Design review of a minibinder against a Microbacterium helix-turn-helix transcriptional regulator

The starting design is a 73-residue minibinder that lays two helices against a helix-turn-helix transcriptional regulator from Microbacterium. All structures and outcomes here are computed predictions, not measurements, and real binding may differ.

Target sequence: MTTESTHSTLAGGDHIDGRHESDLPDLLTIDELSNYLQVSKQTIYYWQKIGTGPKPFKLGKHLRWNKQSVLDWLHELEVA

Starting design: EDEDKTISPRTIKILLKTIEDFMKYIQKLLKKMADGGGVSSDDIKEIKELMAALNELSEQLAKALAKAAAAKS

A model of the two together, with the target as the first chain:
């Protein structure tokens, strides 16, 4: 009986994803950042060019943003 | 749905900050030119690109305002 007693895999880490709407990934691509902040990718590229915006880091050849860096930057805008 | 088309206060703050920083950078390059430093074609290109970016940001704001006006009644 292969019923898979669900326990074997922890009941399947369960596809429990109830955090959909408030969950940003810990690491954002430029597309994800553009969508979250509601600014164009071109604007984000210009931020890098002049040294403003949330601080990125490189992952290979690509830019990425830590979620916390984005949130910290946004907080600074709101208190400034 | 329709509310997704309006600019949020957060987005407005982001756009304002971006415009300020782009303008400060352009001002810095123009001051370099005015102080008699050599002005390279790269500096001119950067100014043109940043002015184009500012124009795009202005269009974003104008679109949002037009949508808000259209939805007013």
């Amino acid at each position: 009986m292969t019923t898979e007693s669900t326990h074997s895999t922890l009941a399947g880490g369960d596809h429990i994803d109830g955090r959909h709407e408030s969950d940003l990934p810990d690491l954002l691509t430029i597309d994800e950042l553009s969508n979250y902040l509601q600014v164009s990718k071109q604007t984000i590229y210009y931020w890098q060019k002049i040294g403003t915006g949330p601080k990125p880091f490189k992952l290979g050849k690509h830019l990425r943003w830590n979620k916390q860096s984005v949130l910290d930057w946004l907080h600074e805008l709101e208190v400034a | 749905e329709d509310e997704d088309k309006t600019i949020s206060p957060r987005t407005i703050k982001i756009l304002l900050k971006t415009i300020e920083d782009f303008m400060k950078y352009i001002q810095k390059l123009l001051k370099k030119m005015a102080d008699g430093g050599g002005v390279s074609s790269d500096d001119i290109k950067e100014i043109k690109e940043l002015m184009a970016a500012l124009n795009e940001l202005s269009e974003q704001l104008a679109k949002a305002l037009a949508k808000a006006a259209a939805a007013k009644s």

On binder helix 1, I14 sits among target L37, W47, W73 and L74. T18 and D21 hydrogen-bond to target W47 and T52 respectively, R10 reaches target Y36 and E78, and F22 and Y25 lie against target I50. Helix 2 meets target Y46 and K49. Residues belong to the binder unless labelled as the target's, and each trial modifies the parent, the best design so far.

Trial 1. L15Q+F22V changes a leucine that grazes target V39 and a ring resting on target Y46, W47 and I50. The pair likely makes the binder neither tighter nor looser, and the parent stays. Q15 brushes target Q38 and V39, V22 keeps only target I50, and R10 adds packing on target Y36. The ring may contribute less than its contacts suggest.

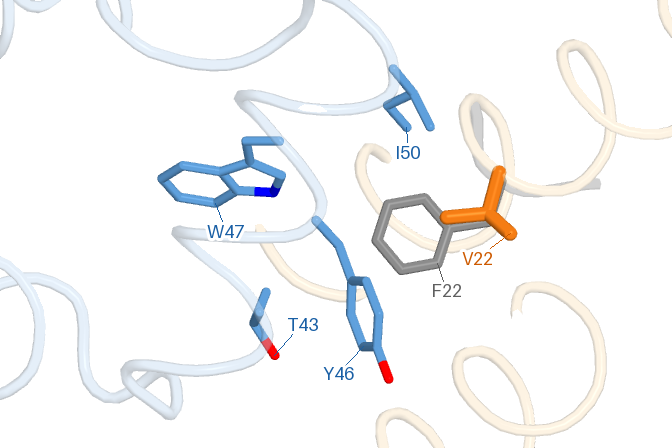
F22V beside target T43, Y46, W47 and I50, with the old side chain gray, the new one orange and target residues blue. Here and below, any dashes link polar atoms that lie close in one sampled model; the text counts only contacts that most of the models share.

Trial 2. K17M+T18I replaces a lysine against target L77 and the threonine bonded to target W47. If it is applied, binding is predicted to fall sharply, so it is dropped. M17 reaches target W73 and L77, and I18 meets target T43 and W47, but the hydrogen bonds from position 18 and R10 disappear. Added nonpolar contact apparently cannot make up for them, though neither change is tested alone.

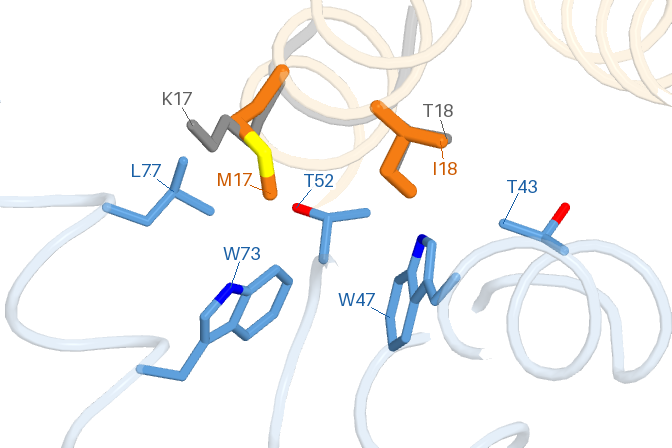
K17M+T18I among target T43, W47, T52, W73 and L77.

Trial 3. K17D+Y25R alters side chains lying on target L77 and I50. Predicted binding stays put, as does the parent. D17 and R25 keep the same partners, which suggests that position 17 does not need a positive charge, nor position 25 a ring.

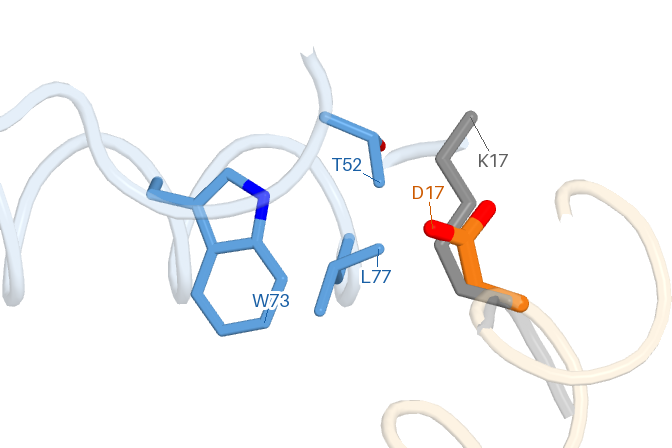
K17D near target T52, W73 and L77.

Trial 4. Y25F+E56I removes the hydroxyl from the ring on target I50 and replaces a glutamate skimming target Q42. The variant shows essentially unchanged computed binding and is not kept. F25 still covers target I50, while I56 finds no lasting partner. Neither polar group seems to matter much in this parent.

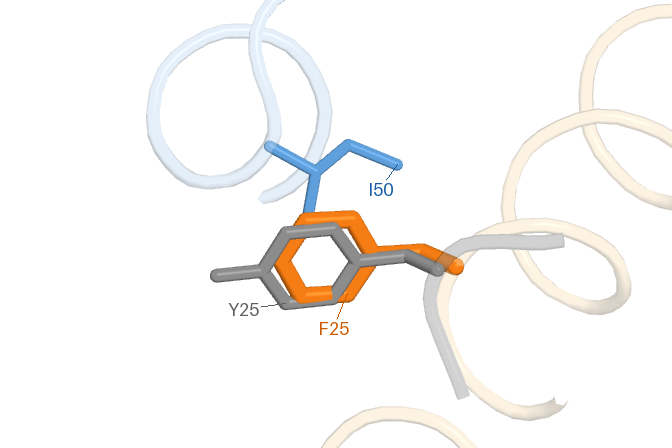
Y25F next to target I50.

Trial 5. I7Q+F22A changes an isoleucine with no regular partner and the ring on target Y46, W47 and I50. Grafting it onto the parent improves the modelled grip, and the variant becomes the parent. Q7 meets target Q38, while A22 only grazes target I50. L15 settles on target V39, and T11 and Q60 hydrogen-bond to the backbone of target L37 and S40 respectively. Removing the ring may let the binder sit closer to this loop, or Q7 may draw it there.

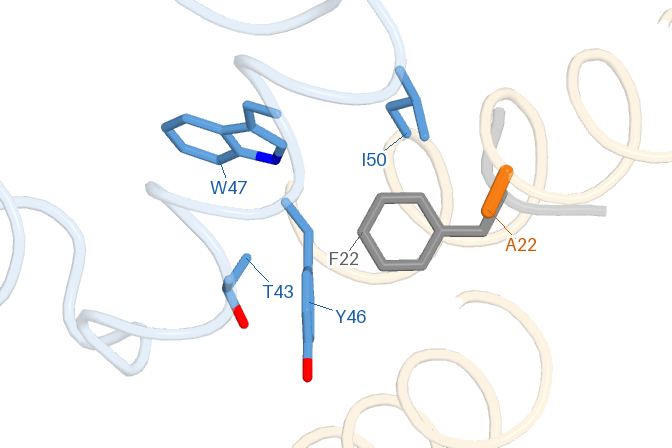
F22A with target T43, Y46, W47 and I50.

Trial 6. K13R+I14F+E46D+E56R changes light contacts with target E78 and K49 (K13 and E46), the isoleucine in the target's hydrophobic patch, and E56's hydrogen bond to target S40. It likely makes a much looser binder and is discarded. No reliable placement emerges, so new contacts cannot be read. One plausible cause is that phenylalanine is too bulky for the space I14 fills.

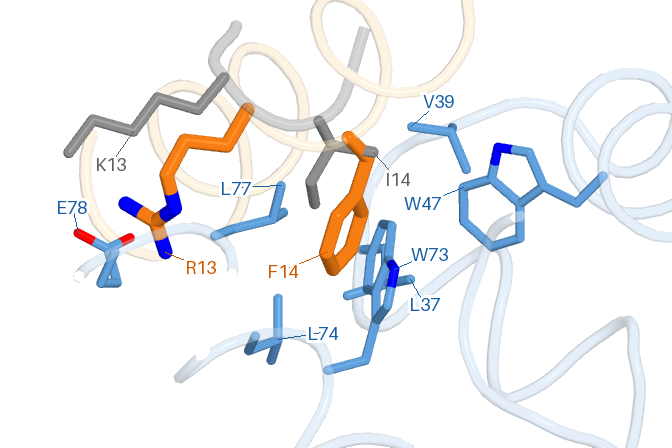
I14F and K13R, laid onto the earlier design's pose, with target L37, W47, W73, L74, L77 and E78.

Trial 7. K13H+I14F+A53K+L57S revisits K13 and I14 and replaces helix 2 residues lying on target Y46 and T43. With these changes, binding is expected to go down steeply, and the parent stands. The binder's position is again uncertain. Sharing I14F with trial 6 adds to the suspicion against it, but both trials also alter K13, and losing L57 could matter too.

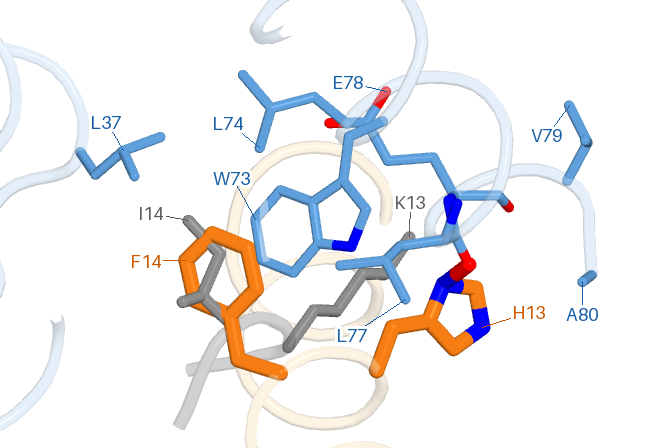
I14F and K13H near target L37, W73, L74, L77 and E78.

Trial 8. E46F+A53V changes a glutamate at the edge of target K49 and an alanine against target Y46. Predicted binding goes down, so neither is retained. Both new residues keep the old contacts, but L15 leaves target V39 and E56 loses its bond to target S40. The added bulk may nudge the binder off that loop.

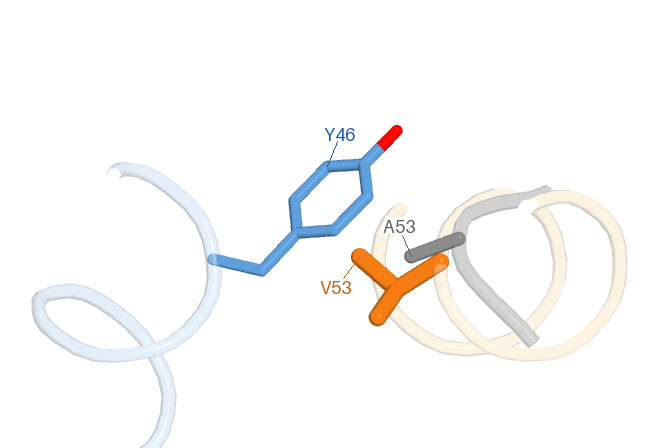
A53V beside target Y46.

Trial 9. Q7V+L15Q replaces the residues resting on target Q38 and V39. The variant shows reduced binding in the prediction and is set aside. Neither new side chain holds a contact, and E56 and Q60 lose their bonds to target S40. L15Q was tolerated in trial 1, when the leucine hardly reached the target, so either it matters more once seated or Q7V is responsible.

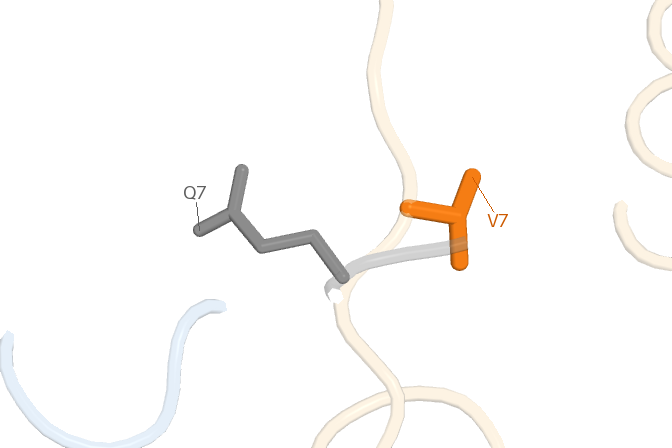
Q7V, with the old binder laid onto the new pose and no target residue near enough to draw.

Trial 10. Q7P+T11V+K13W+E49G alters, in order, contact with target Q38, a bond to the target L37 backbone, a slight touch on target E78 and a salt bridge to target K49. Adding these to the parent loosens its predicted grip, and they are dropped. V11 still meets target Q38 but lacks the bonding hydroxyl, P7 and W13 only skim the target, and G49 loses contact. Contacts from L15, E56 and Q60 to target V39 and S40 also thin out, again suggesting a poorer seat on the loop.

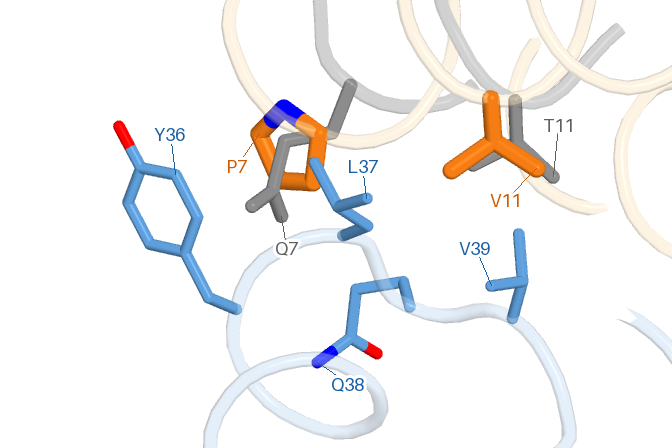
T11V and Q7P along target Y36, L37, Q38 and V39.

Trial 11. T18F+A22L+E46K+Q60N changes the threonine on target W47, residues grazing target I50 and K49, and the glutamine bonded to target S40 and T43. The result is likely a far looser binder, and the parent remains. F18 spreads over target T43, Y46, W47 and I50 without a hydrogen bond, L22 meets target I50, and K46 and N60 have no stable partners. T11, L15 and E56 lose contacts too. Bulk on helix 1 may prop the binder away, and asparagine may be too short at position 60.

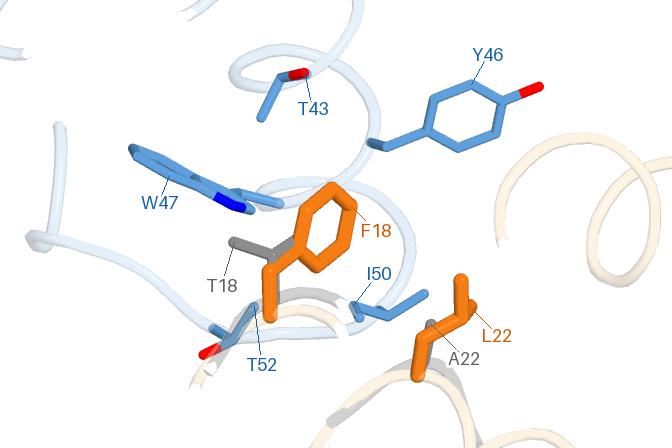
T18F and A22L with target T43, Y46, W47, I50 and T52.

Trial 12. T11L+T18A+Y25I+E49T replaces the threonines bonded to target L37 and W47, the ring on target I50 and the salt bridge to target K49. If it is applied, computed binding drops greatly, so it goes no further. The prediction gives no dependable pose. Losing both threonine hydroxyls is a reasonable explanation, but there are no contacts to confirm it.

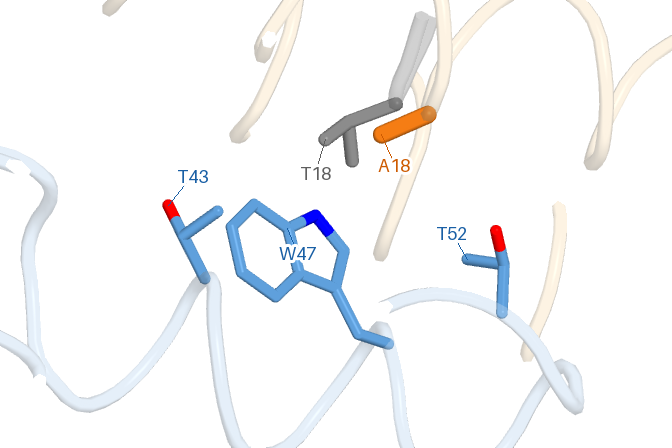
T18A near target T43, W47 and T52.

Trial 13. Q7W+L15A+Y25K+E56N changes the partners of target Q38, V39, I50 and S40 respectively. Expected binding goes down, and the parent is kept. K25 bonds to the target K49 backbone and N56 lies on target Y46, but W7 and A15 lose contact, and Q60 releases the target S40 backbone. Gains around the target's helix do not appear to repay losses at its loop.

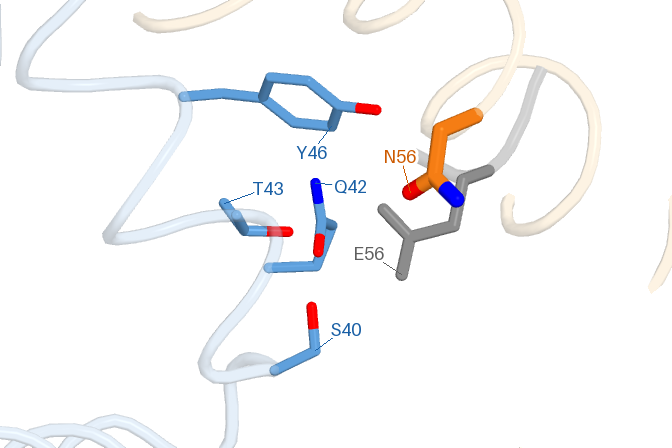
E56N among target S40, Q42, T43 and Y46.

Trial 14. E49Q+E56D neutralizes the glutamate paired with target K49 and shortens the one bonded to target S40. The variant shows about the same modelled binding and is not adopted. Q49 merely brushes target K49, while D56 packs against and hydrogen-bonds to target Y46. Both old interactions look dispensable, although the new bond may offset their loss.

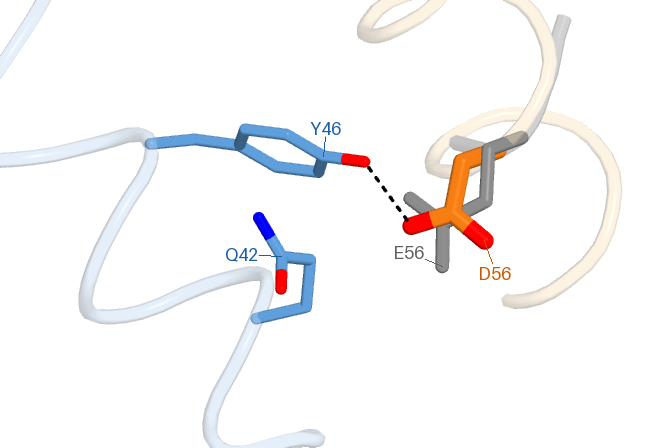
E56D with target Q42 and Y46, the old binder laid onto the new pose.

Trial 15. T18S+E49D trims the threonine on target W47 and the glutamate paired with target K49. Grafting it onto the parent leaves the predicted grip about level, so the parent carries on. S18 gives up packing but keeps the hydrogen bond to target W47, D49 loses its partner, and Q7 picks up target R19. Set beside trials 2, 11 and 12, this points to the hydroxyl as the important feature at position 18.

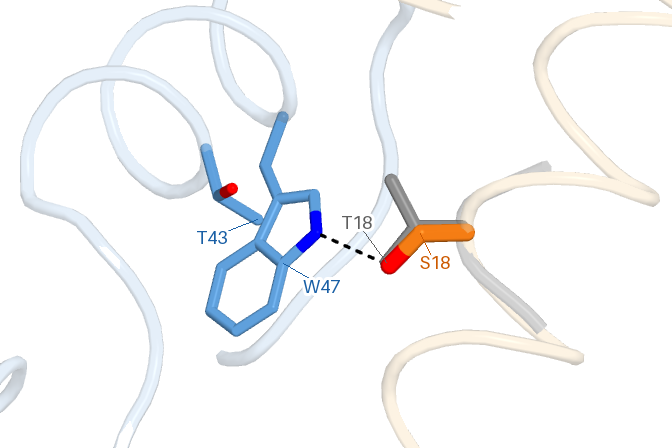
T18S beside target T43 and W47.

Trial 16. T18M+D21E lengthens the residues hydrogen-bonded to target W47 and T52. It likely makes the binder far looser and is rejected. No trustworthy pose is available to inspect. Methionine lacks a hydroxyl, which fits the pattern at position 18, though the longer acid at 21 may contribute.

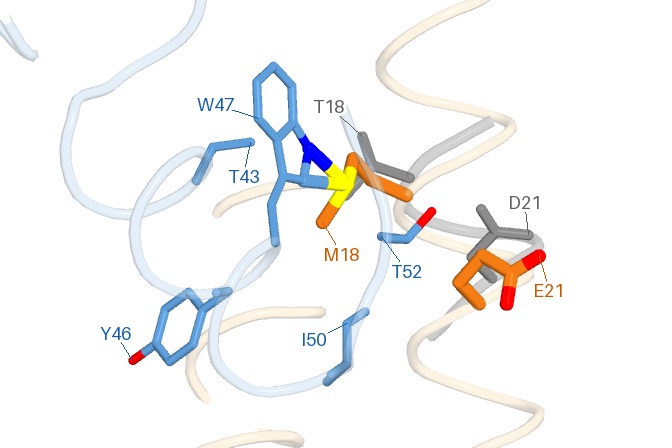
T18M+D21E with target T43, Y46, W47, I50 and T52.

Trial 17. E3A+Q60E changes a glutamate with no lasting target contact and the glutamine bonded to target S40 and T43. If it is applied, binding is predicted to go up, and this variant becomes the parent. E60 keeps those hydrogen bonds and adds packing against target V39 and S40, while E56 lets go of target S40. K13 and L50 gain contact with target L77 and K49 respectively. A3 stays out of contact, so the likelier cause is the carboxylate, a strong acceptor for hydroxyls and backbone NH groups, though the changes are not separated.

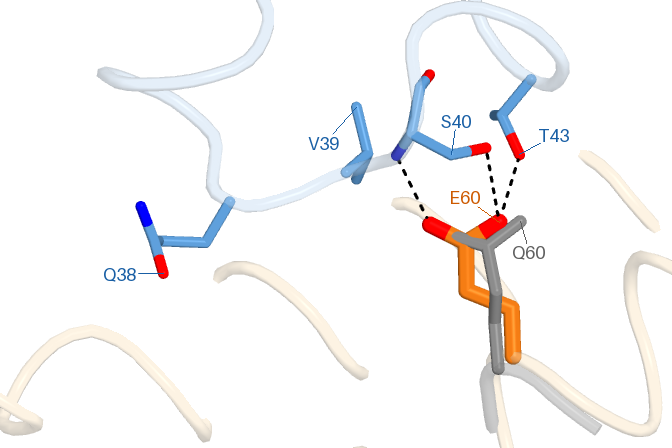
Q60E next to target Q38, V39, S40 and T43.

Trial 18. D4L+E49F+A53Q+N55Q changes an aspartate near the like-charged target D17, the salt bridge to target K49, the alanine on target Y46 and an asparagine off the interface. Predicted binding goes up, and all four changes are kept. F49 lies against target K49, Q53 hydrogen-bonds to target Q42 while still touching target Y46, and the L50 backbone bonds to that tyrosine. L4 and Q55 have no steady partners. The new bonds and relief of charge repulsion may both help, but no change can be credited alone.

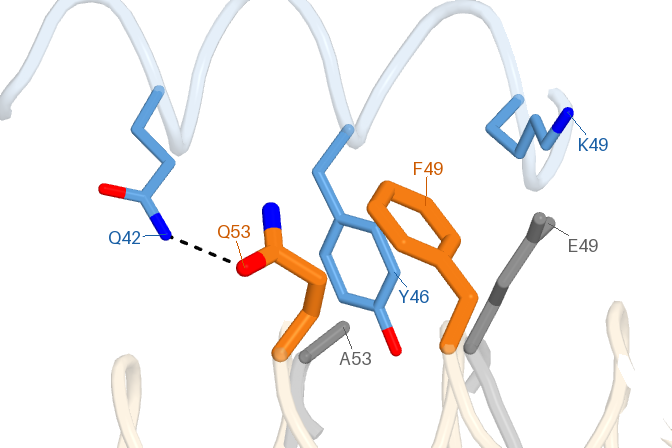
A53Q and E49F with target Q42, Y46 and K49.

The best design overall is the trial 18 variant, which carries E3A+D4L+I7Q+F22A+E49F+A53Q+N55Q+Q60E. It is predicted to bind far better than the starting design, with a confidently modelled interface.

Final design: EDALKTQSPRTIKILLKTIEDAMKYIQKLLKKMADGGGVSSDDIKEIKFLMAQLQELSEELAKALAKAAAAKS

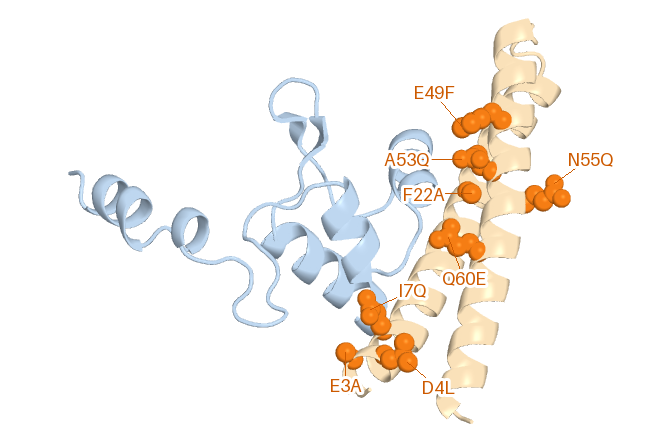
The whole final complex, with the target pale blue, the binder pale orange and side chains that differ from the start as orange spheres.

The predictions favor a binder that covers the target's hydrophobic patch while staying close to the loop at target Q38 to S40. At the patch, they favor isoleucine at 14, against target L37, W47, W73, L74 and L77, and a small hydroxyl side chain at 18, threonine or serine, bonded to target W47. R10 and D21 flank these with bonds to target Y36 and T52, though their individual worth is untested.

Around the loop, the favored set is glutamine at 7, threonine at 11 for the target L37 backbone, leucine at 15 for target V39, and glutamate at 60 for target S40 and T43. Alanine at 22, glutamine at 53 and leucine at 57 gather around target Y46. Positions 25, 49 and 56 accept more variety, and the salt bridge to target K49 appears optional.

The predictions disfavor variants with phenylalanine at 14, those lacking the hydroxyl at 11 or 18, and those that gain packing elsewhere while loosening their hold on the loop. Because every trial combines changes, these preferences are inferences, with the most consistent support for keeping the hydrogen bonds to target W47 and the target loop.